Side-chain substitutions in a nanobody against the protease Prp

The surface that the nanobody covered on ribosomal processing cysteine protease Prp, from unclassified Candidatus Arthromitus, consisted of one face of a helix, a neighbouring strand and the loops around them. It mixed hydrophobic side chains with charged ones and exposed backbone.

The target sequence, possibly one domain of the protein, was: MINVELIYNEDKLFGFKVYGHSGYDVSGRDIVCAAVSSVTQSVIVGLDKVICNKFYLRIDNKKPLIHVDVSNYNEEDMEKAQILLQTFKYTLKELVDEYKDYVKIEMKEDKKDEI

The starting nanobody was: EVQLQASGGGFVQPGGSLRLSCAASGYTFSFAGMGWFRQAPGKEREFVSAIYTYLTGSTYYADSVKGRFTISRDNSKNTVYLQMNSLRAEDTATYYCAPFYYKSPDDPTGDEGYWGQGTQVTVSS

Modelled complex:
Amino acid sequence: MINVELIYNEDKLFGFKVYGHSGYDVSGRDIVCAAVSSVTQSVIVGLDKVICNKFYLRIDNKKPLIHVDVSNYNEEDMEKAQILLQTFKYTLKELVDEYKDYVKIEMKEDKKDEI
Amino acid sequence: EVQLQASGGGFVQPGGSLRLSCAASGYTFSFAGMGWFRQAPGKEREFVSAIYTYLTGSTYYADSVKGRFTISRDNSKNTVYLQMNSLRAEDTATYYCAPFYYKSPDDPTGDEGYWGQGTQVTVSS
């Protein structure tokens, strides 16, 4: 199962973690894994190339895990990032509805109240 | 187990050039980015330059080195290079490489679990 954690505070998204394996099919034929990967990479490219390339991005290929955090963006960049992150959230919700046994989303509150 | 080996340091005169290498060994390990950091005696380690090895290939430079240093990579060798030109006495430090990430937009950070012995760069007349 692919696990998606959406990190939020109040009404804003600050990042996400994507980890695990869908188990839908073998590597190279897993359309669920490919869909989640494409959507995730699109958000990362948008943050890096379009908004501000100075954000938290960590990858661990052993888990696997992709971890993104933009909580320290300035106000202008944070507003732009909300478009990408909200789009990410709603796009993944459609995938969960289609592939319930292979993808899940959890909302995680960001407990960091300060910078 | 991945090990990072920094090399290419030496003694140069002001205005000189050096090329540092950071090679990954053991097995292929994909990091989001790789960075160079330096530490002079009695000072904190500071960020120098970084490159994303994942997806975009974005490059980053501390203001003190912009226009003088160039970071690059050779994926076939799992190696990142730092070309240092127009060297100054203030560039004297031990240079380290590590997996790189932004903890925040103002805080470029190296993964402490991978700090090696580094390579000494000395710029002096």
């Amino acid at each position: 199962m692919i696990n998606v954690e959406l990190i939020y505070n109040e009404d804003k998204l600050f990042g996400f973690k994507v980890y695990g394996h869908s188990g839908y099919d073998v590597s190279g034929r897993d359309i669920v894994c490919a869909a989640v990967s494409s959507v995730t990479q699109s958000v990362i490219v948008g943050l890096d190339k379009v908004i501000c390339n100075k954000f938290y991005l960590r990858i661990d290929n052993k888990k696997p895990l992709i971890h993104v955090d933009v909580s320290n963006y300035n106000e202008e960049d944070m507003e732009k990032a909300q478009i990408l992150l909200q789009t990410f959230k709603y796009t993944l919700k459609e995938l969960v509805d289609e592939y319930k046994d292979y993808v899940k989303i959890e909302m995680k509150e960001d407990k960091k109240d300060e910078i | 187990e991945v090990q990072l080996q920094a090399s290419g340091g030496g003694f140069v005169q002001p205005g000189g050039s050096l090329r540092l290498s950071c090679a990954a060994s053991g097995y292929t390990f994909s990091f989001a980015g790789m960075g160079w950091f330096r530490q002079a005696p009695g000072k904190e380690r500071e960020f120098v330059s970084a490159i994303y090895t994942y997806l975009t290939g974005s490059t980053y430079y501390a203001d003190s080195v912009k226009g003088r240093f160039t970071i690059s990579r050779d994926n076939s060798k799992n190696t990142v290079y730092l070309q240092m030109n127009s060297l100054r006495a203030e560039d004297t430090a031990t240079y380290y490489c590590a997996p790189f990430y932004y903890k925040s937009p103002d805080d470029p950070t190296g993964d402490e679990g991978y700090w090696g012995q580094g390579t000494q760069v000395t710029v002096s007349s």

Residues were numbered sequentially along each chain, without an antibody numbering scheme. All structures and changes in binding came from computation, not experiment. Each candidate was built from the best design so far, called the reference, and compared with it.

The first candidate carried P105→A in CDR3, where the proline rested against the target's loop residue N72. The modelled interface deteriorated. No reliable placement of the binder emerged, so the alanine's contacts were unknown, but proline restricts the backbone and may have held this loop in shape.

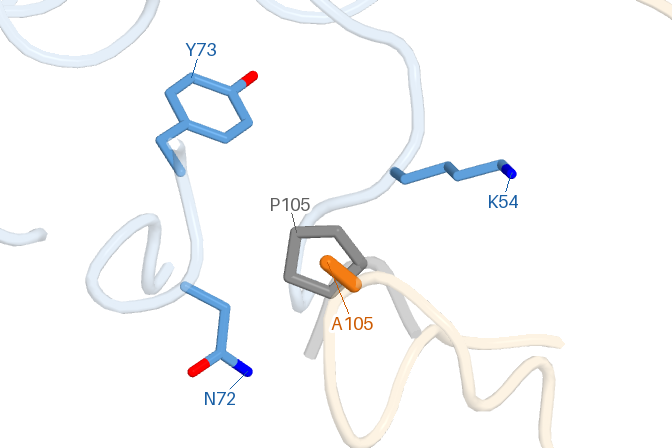
P105→A near target K54, N72 and Y73, with the old side chain gray, the new one orange and target residues blue. In every panel, a dashed line is a polar contact in that particular model; the description keeps to bonds found in a majority of the models.

Y27→K/F100→L altered CDR1 and CDR3 together. The binder's Y27 lay against target K62, and its F100 only grazed target L57. The pair was predicted to weaken binding, and the docking became uncertain. A lysine facing another lysine could have been repelled, although either substitution might have been responsible.

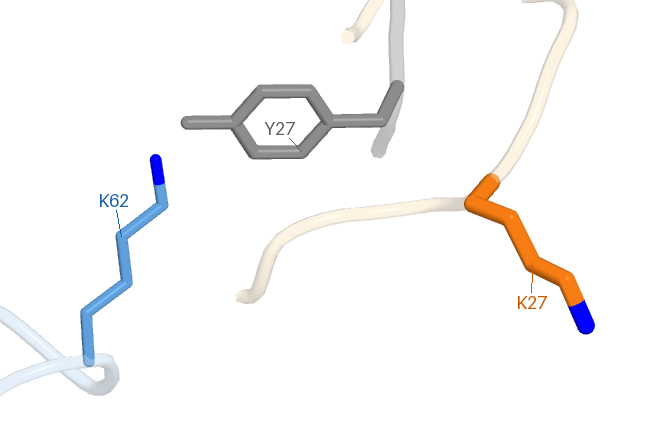
Y27→K beside target K62.

In S30→I/Y102→D, the CDR1 serine had hydrogen-bonded to target N61. The CDR3 tyrosine had leaned on target K54 and F55 and shared a backbone hydrogen bond with target Y56. This candidate came out far behind in the prediction, with no dependable binding arrangement. Losing a hydroxyl at one site and an aromatic ring at the other were both plausible costs.

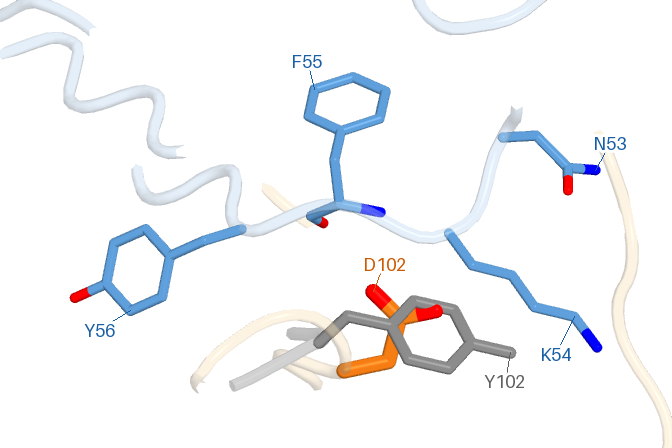
Y102→D, laid onto the earlier design's pose, with target N53, K54, F55 and Y56.

Y27→N changed only the tyrosine that lay against target K62. The candidate was predicted to bind more weakly, and its position was unresolved. A small amide probably could not replace a broad ring against the lysine's hydrocarbon stem.

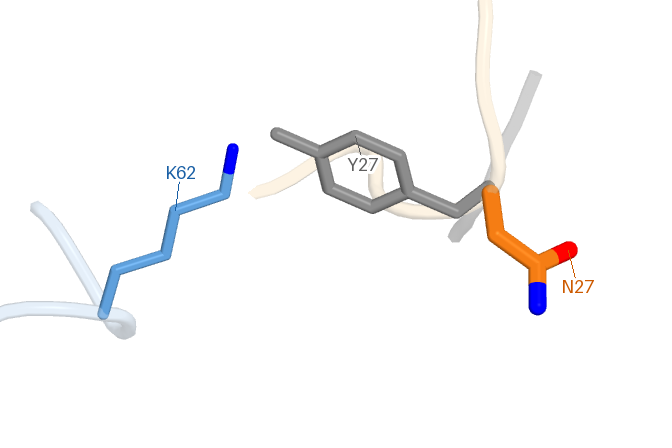
Y27→N beside target K62.

Y102→Q put a flexible, neutral side chain in place of the ring on target K54 and F55. The modelled interface deteriorated, leaving no trustworthy contacts to inspect. Since glutamine could still offer a backbone hydrogen bond, the lost ring was the likelier cause.

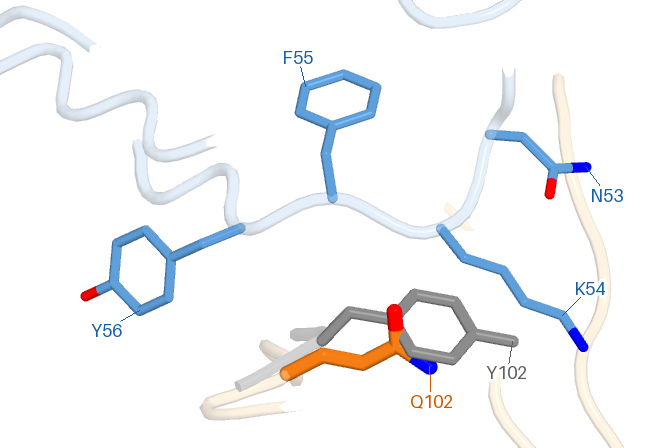
Y102→Q with target N53, K54, F55 and Y56.

Y27→S/L55→W combined a small residue opposite target K62 with a large one in CDR2, where the binder's leucine sat on Q41, I44 and V45 of the target helix. It came out behind in the prediction and could not be placed with confidence. Tryptophan may have crowded the helix, but the loss of Y27 could have sufficed.

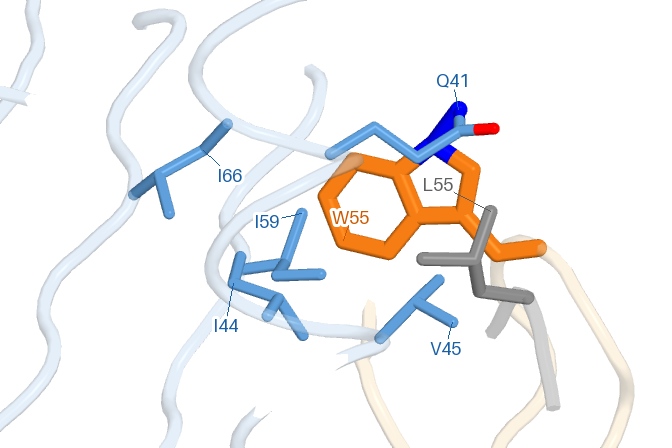
L55→W with target Q41, I44, V45, I59 and I66.

A32→L/S58→Y enlarged two small binder residues. A32 in CDR1 nestled against target L57 and I59, while S58 in CDR2 hydrogen-bonded to target D48. Binding was predicted to weaken sharply, and no convincing complex was obtained. Either site may have lacked room for the added bulk.

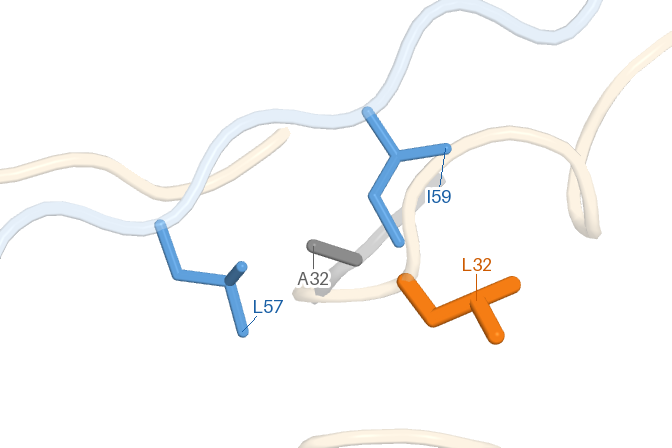
A32→L, laid onto the earlier design's pose, with target L57 and I59.

Y102→W exchanged the tyrosine on target K54 and F55 for a larger aromatic residue. The modelled interface improved, and this candidate became the reference. Tryptophan kept both packing partners, although the backbone hydrogen bond to target Y56 was no longer seen. Its wider ring probably covered the patch better, consistent with the poorer showing of glutamine.

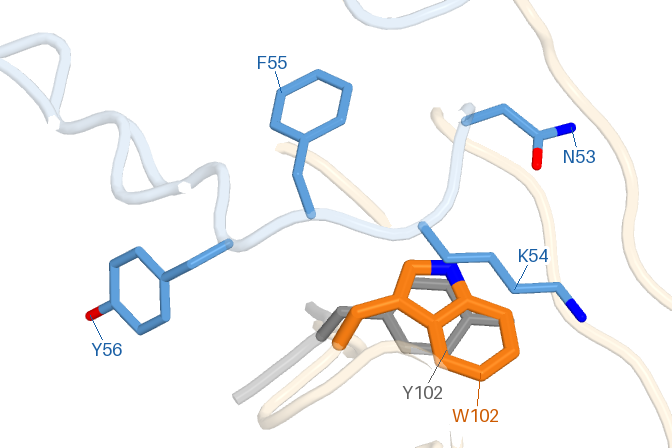
Y102→W with target N53, K54, F55 and Y56.

Next door in CDR3, Y101→M replaced a tyrosine that lay across Y56 and R58 of the target strand. This substitution was predicted to weaken binding. Methionine still touched Y56 but lost R58, suggesting that a flat ring was better at spanning the two and lying against the arginine.

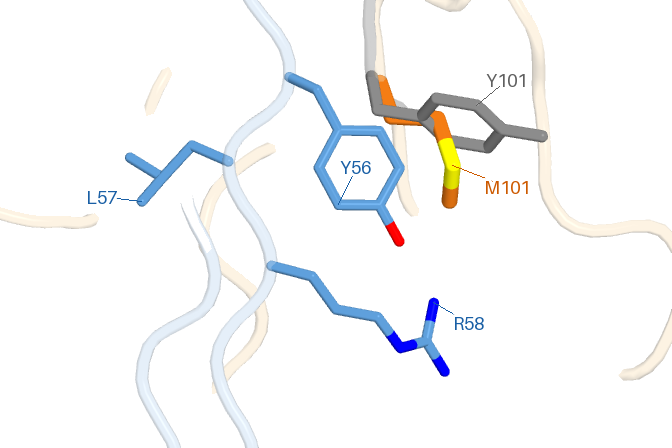
Y101→M with target Y56, L57 and R58.

Y52→R/E112→Y paired changes in CDR2 and CDR3. The binder's Y52 hydrogen-bonded to the backbone of target F55 and touched target L57, whereas E112 had no persistent partner on the target. The candidate was predicted to bind more tightly, and both substitutions joined W102 in the reference. R52 retained the tyrosine's contacts and added a salt bridge to target D48, a hydrogen bond to the backbone of N53 and packing against F55. Y112 made no lasting contact. Arginine's long, positive side chain, with its several hydrogen-bond donors, offered the likelier explanation, but neither substitution was tested alone.

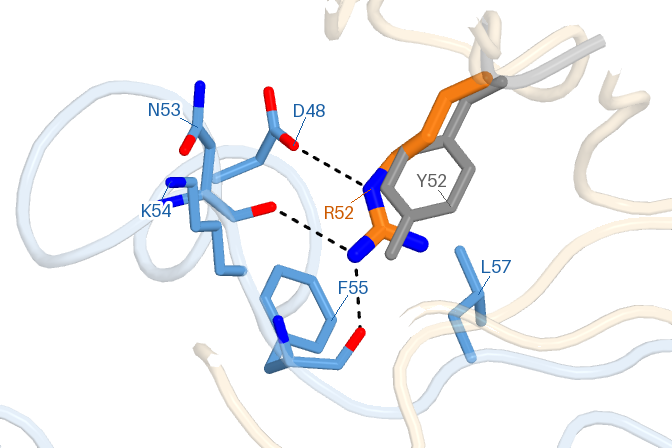
Y52→R with target D48, N53, K54, F55 and L57.

R52→Q/Y101→P replaced that arginine, the partner of target D48, along with the ring on target Y56 and R58. The modelled interface deteriorated severely, and the binder's orientation was left in doubt. Glutamine could not form a salt bridge, and proline both removed the ring and constrained the backbone, so the cost could not be assigned to one site.

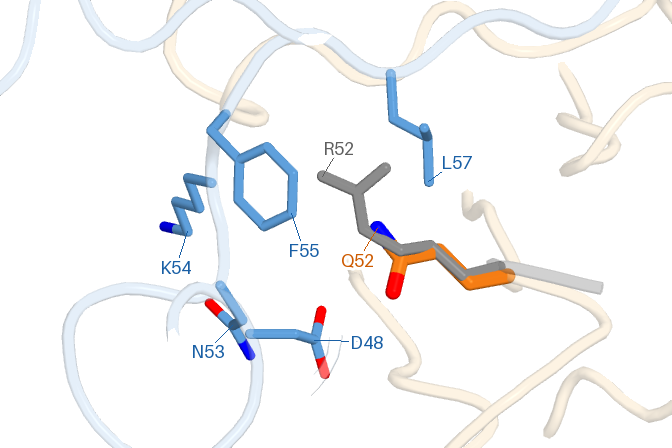
R52→Q, laid onto the earlier design's pose, with target D48, N53, K54, F55 and L57.

R52→T changed only the arginine that linked target D48 to the backbone of N53 and F55. The candidate fell far behind in the prediction and yielded no reliable complex. Short, uncharged threonine presumably could not reach across this group of partners.

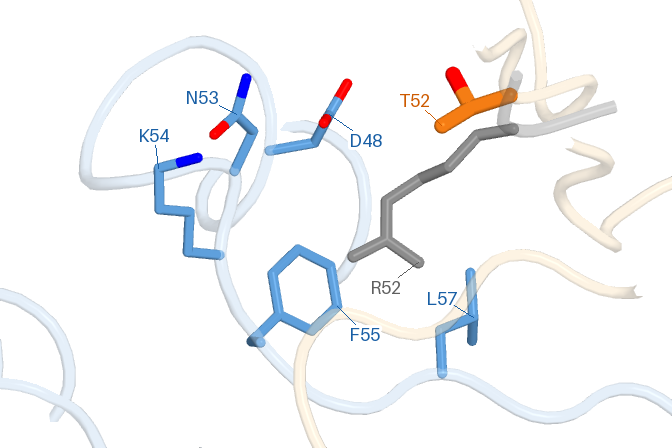
R52→T with target D48, N53, K54, F55 and L57.

S58→L put a hydrophobic side chain where the binder's serine hydrogen-bonded to target D48. It was predicted to bind much more weakly, with its docking unsettled. Leucine had no hydroxyl to offer and may have crowded the carboxylate that also engaged the binder's R52.

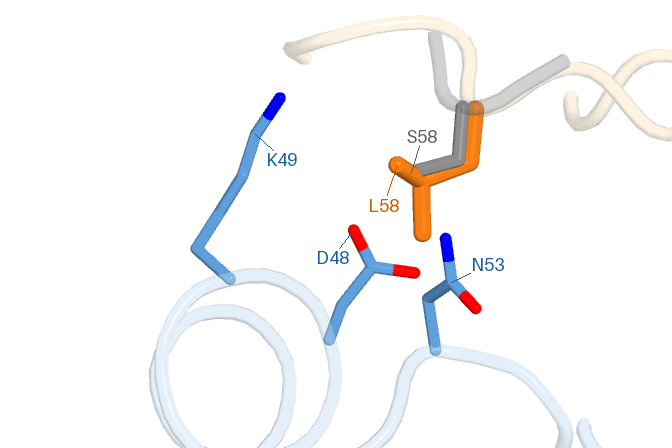
S58→L, laid onto the earlier design's pose, with target D48, K49 and N53.

R52→Y/S104→T restored the original tyrosine in place of the salt bridge to target D48, and added a methyl group to a CDR3 serine touching target N72. Predicted binding weakened greatly, and the binder could not be positioned reliably. The result fitted an important role for arginine. However, earlier designs had docked with tyrosine here, so the threonine may have contributed.

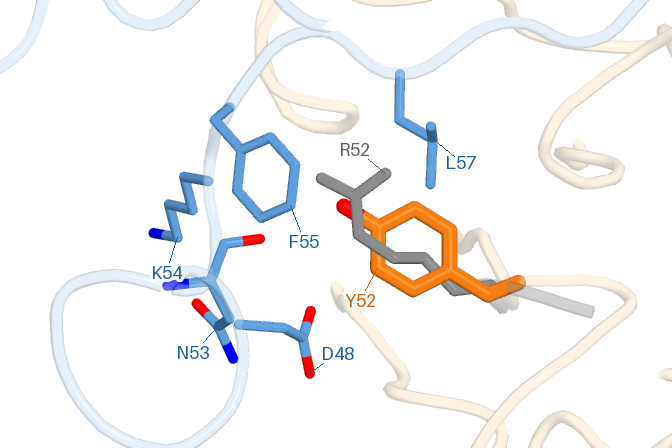
R52→Y, laid onto the earlier design's pose, with target D48, N53, K54, F55 and L57.

F29→L reduced a CDR1 residue that, in the current reference, only brushed target N61. The modelled interface deteriorated substantially. Leucine found no consistent partner, the binder shifted, and the backbone hydrogen bond from its K103 to target N72 disappeared. An effect so far from the substitution suggested that phenylalanine had supported the shape of the binding surface.

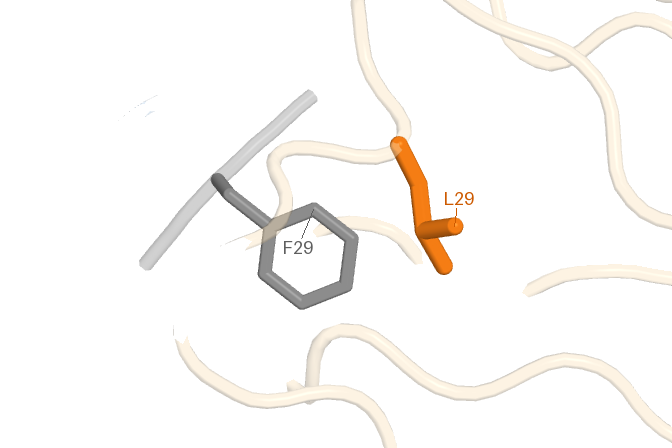
F29→L, with the old binder laid onto the new pose and no target residue close enough to draw.

F100→L was then tried alone, at a CDR3 position that by now had no regular contact with the target. The candidate came out far behind in the prediction, without a credible docking. Interface contacts did not explain this, though the ring may have braced the loop carrying Y101 and W102.

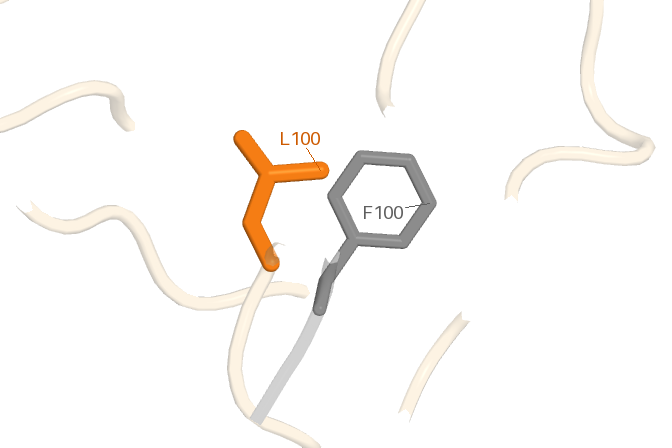
F100→L, with no target residue close enough to draw.

S30→L enlarged the CDR1 serine, which in this reference lightly touched target I59. The substitution was predicted to weaken binding markedly, and the complex became uncertain. So faint a contact explained little, but the position may have needed a small or polar residue.

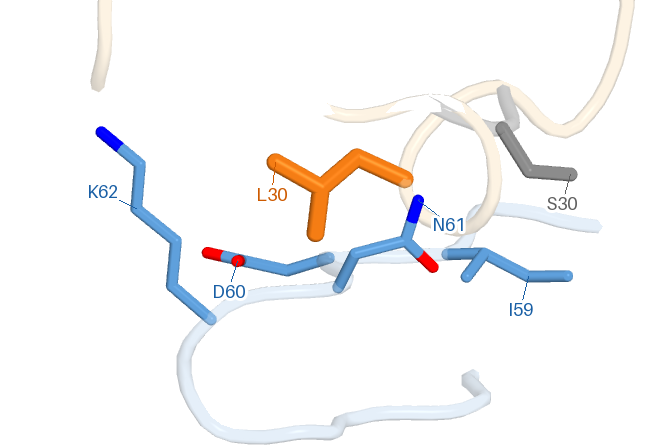
S30→L, laid onto the earlier design's pose, with target I59, D60, N61 and K62.

S58→I placed a branched hydrocarbon at the serine that hydrogen-bonded to target D48. The modelled interface deteriorated greatly, and no firm placement was found. As with leucine and tyrosine, the likely difficulty was a bulky side chain where a short hydrogen-bond donor had fitted.

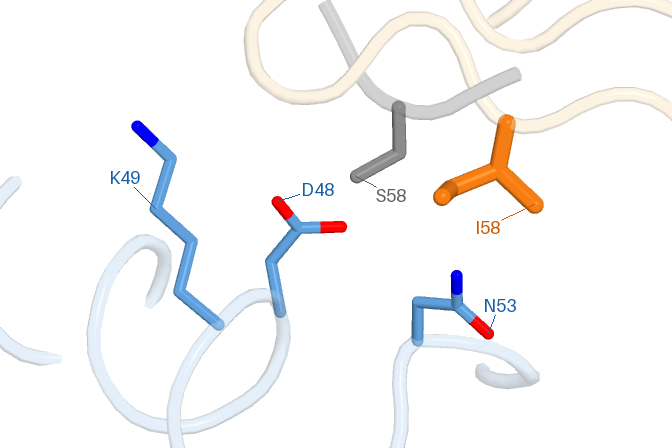
S58→I with target D48, K49 and N53.

The best design overall carried Y52→R/Y102→W/E112→Y. It came out far ahead of the starting nanobody in the prediction, although confidence in its modelled interface was only moderate.

Its sequence was: EVQLQASGGGFVQPGGSLRLSCAASGYTFSFAGMGWFRQAPGKEREFVSAIRTYLTGSTYYADSVKGRFTISRDNSKNTVYLQMNSLRAEDTATYYCAPFYWKSPDDPTGDYGYWGQGTQVTVSS

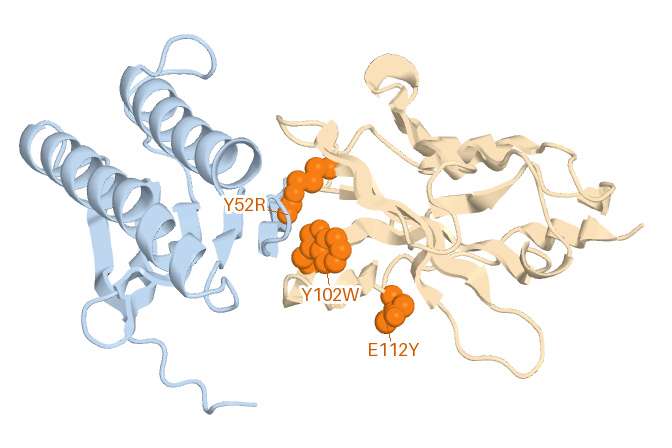
The whole final complex, with the target pale blue, the binder pale orange and side chains that differ from the start as orange spheres.

Taken together, the predictions favored a polar network around the target's D48. The binder's R52 supplied a positive charge and reached the target backbone at N53 and F55, while its T56 and S58 added short hydrogen-bond donors. Along the adjoining loop and strand they favored aromatic rings, with W102 on target K54 and F55 and Y101 on target Y56 and R58. The binder's A32, Y54 and L55 covered hydrophobic patches on the strand and helix, Y60 hydrogen-bonded to the backbone of target N53, and D111 paired with target R58, though none of these was varied alone.

The predictions also favored keeping P105 against target N72 and the binder's aromatic Y27, F29 and F100, even where they scarcely met the target. The changes they disfavored were a short, neutral residue at binder position 52, bulky residues at 30 and 58, and the loss of a ring at 101 or 102.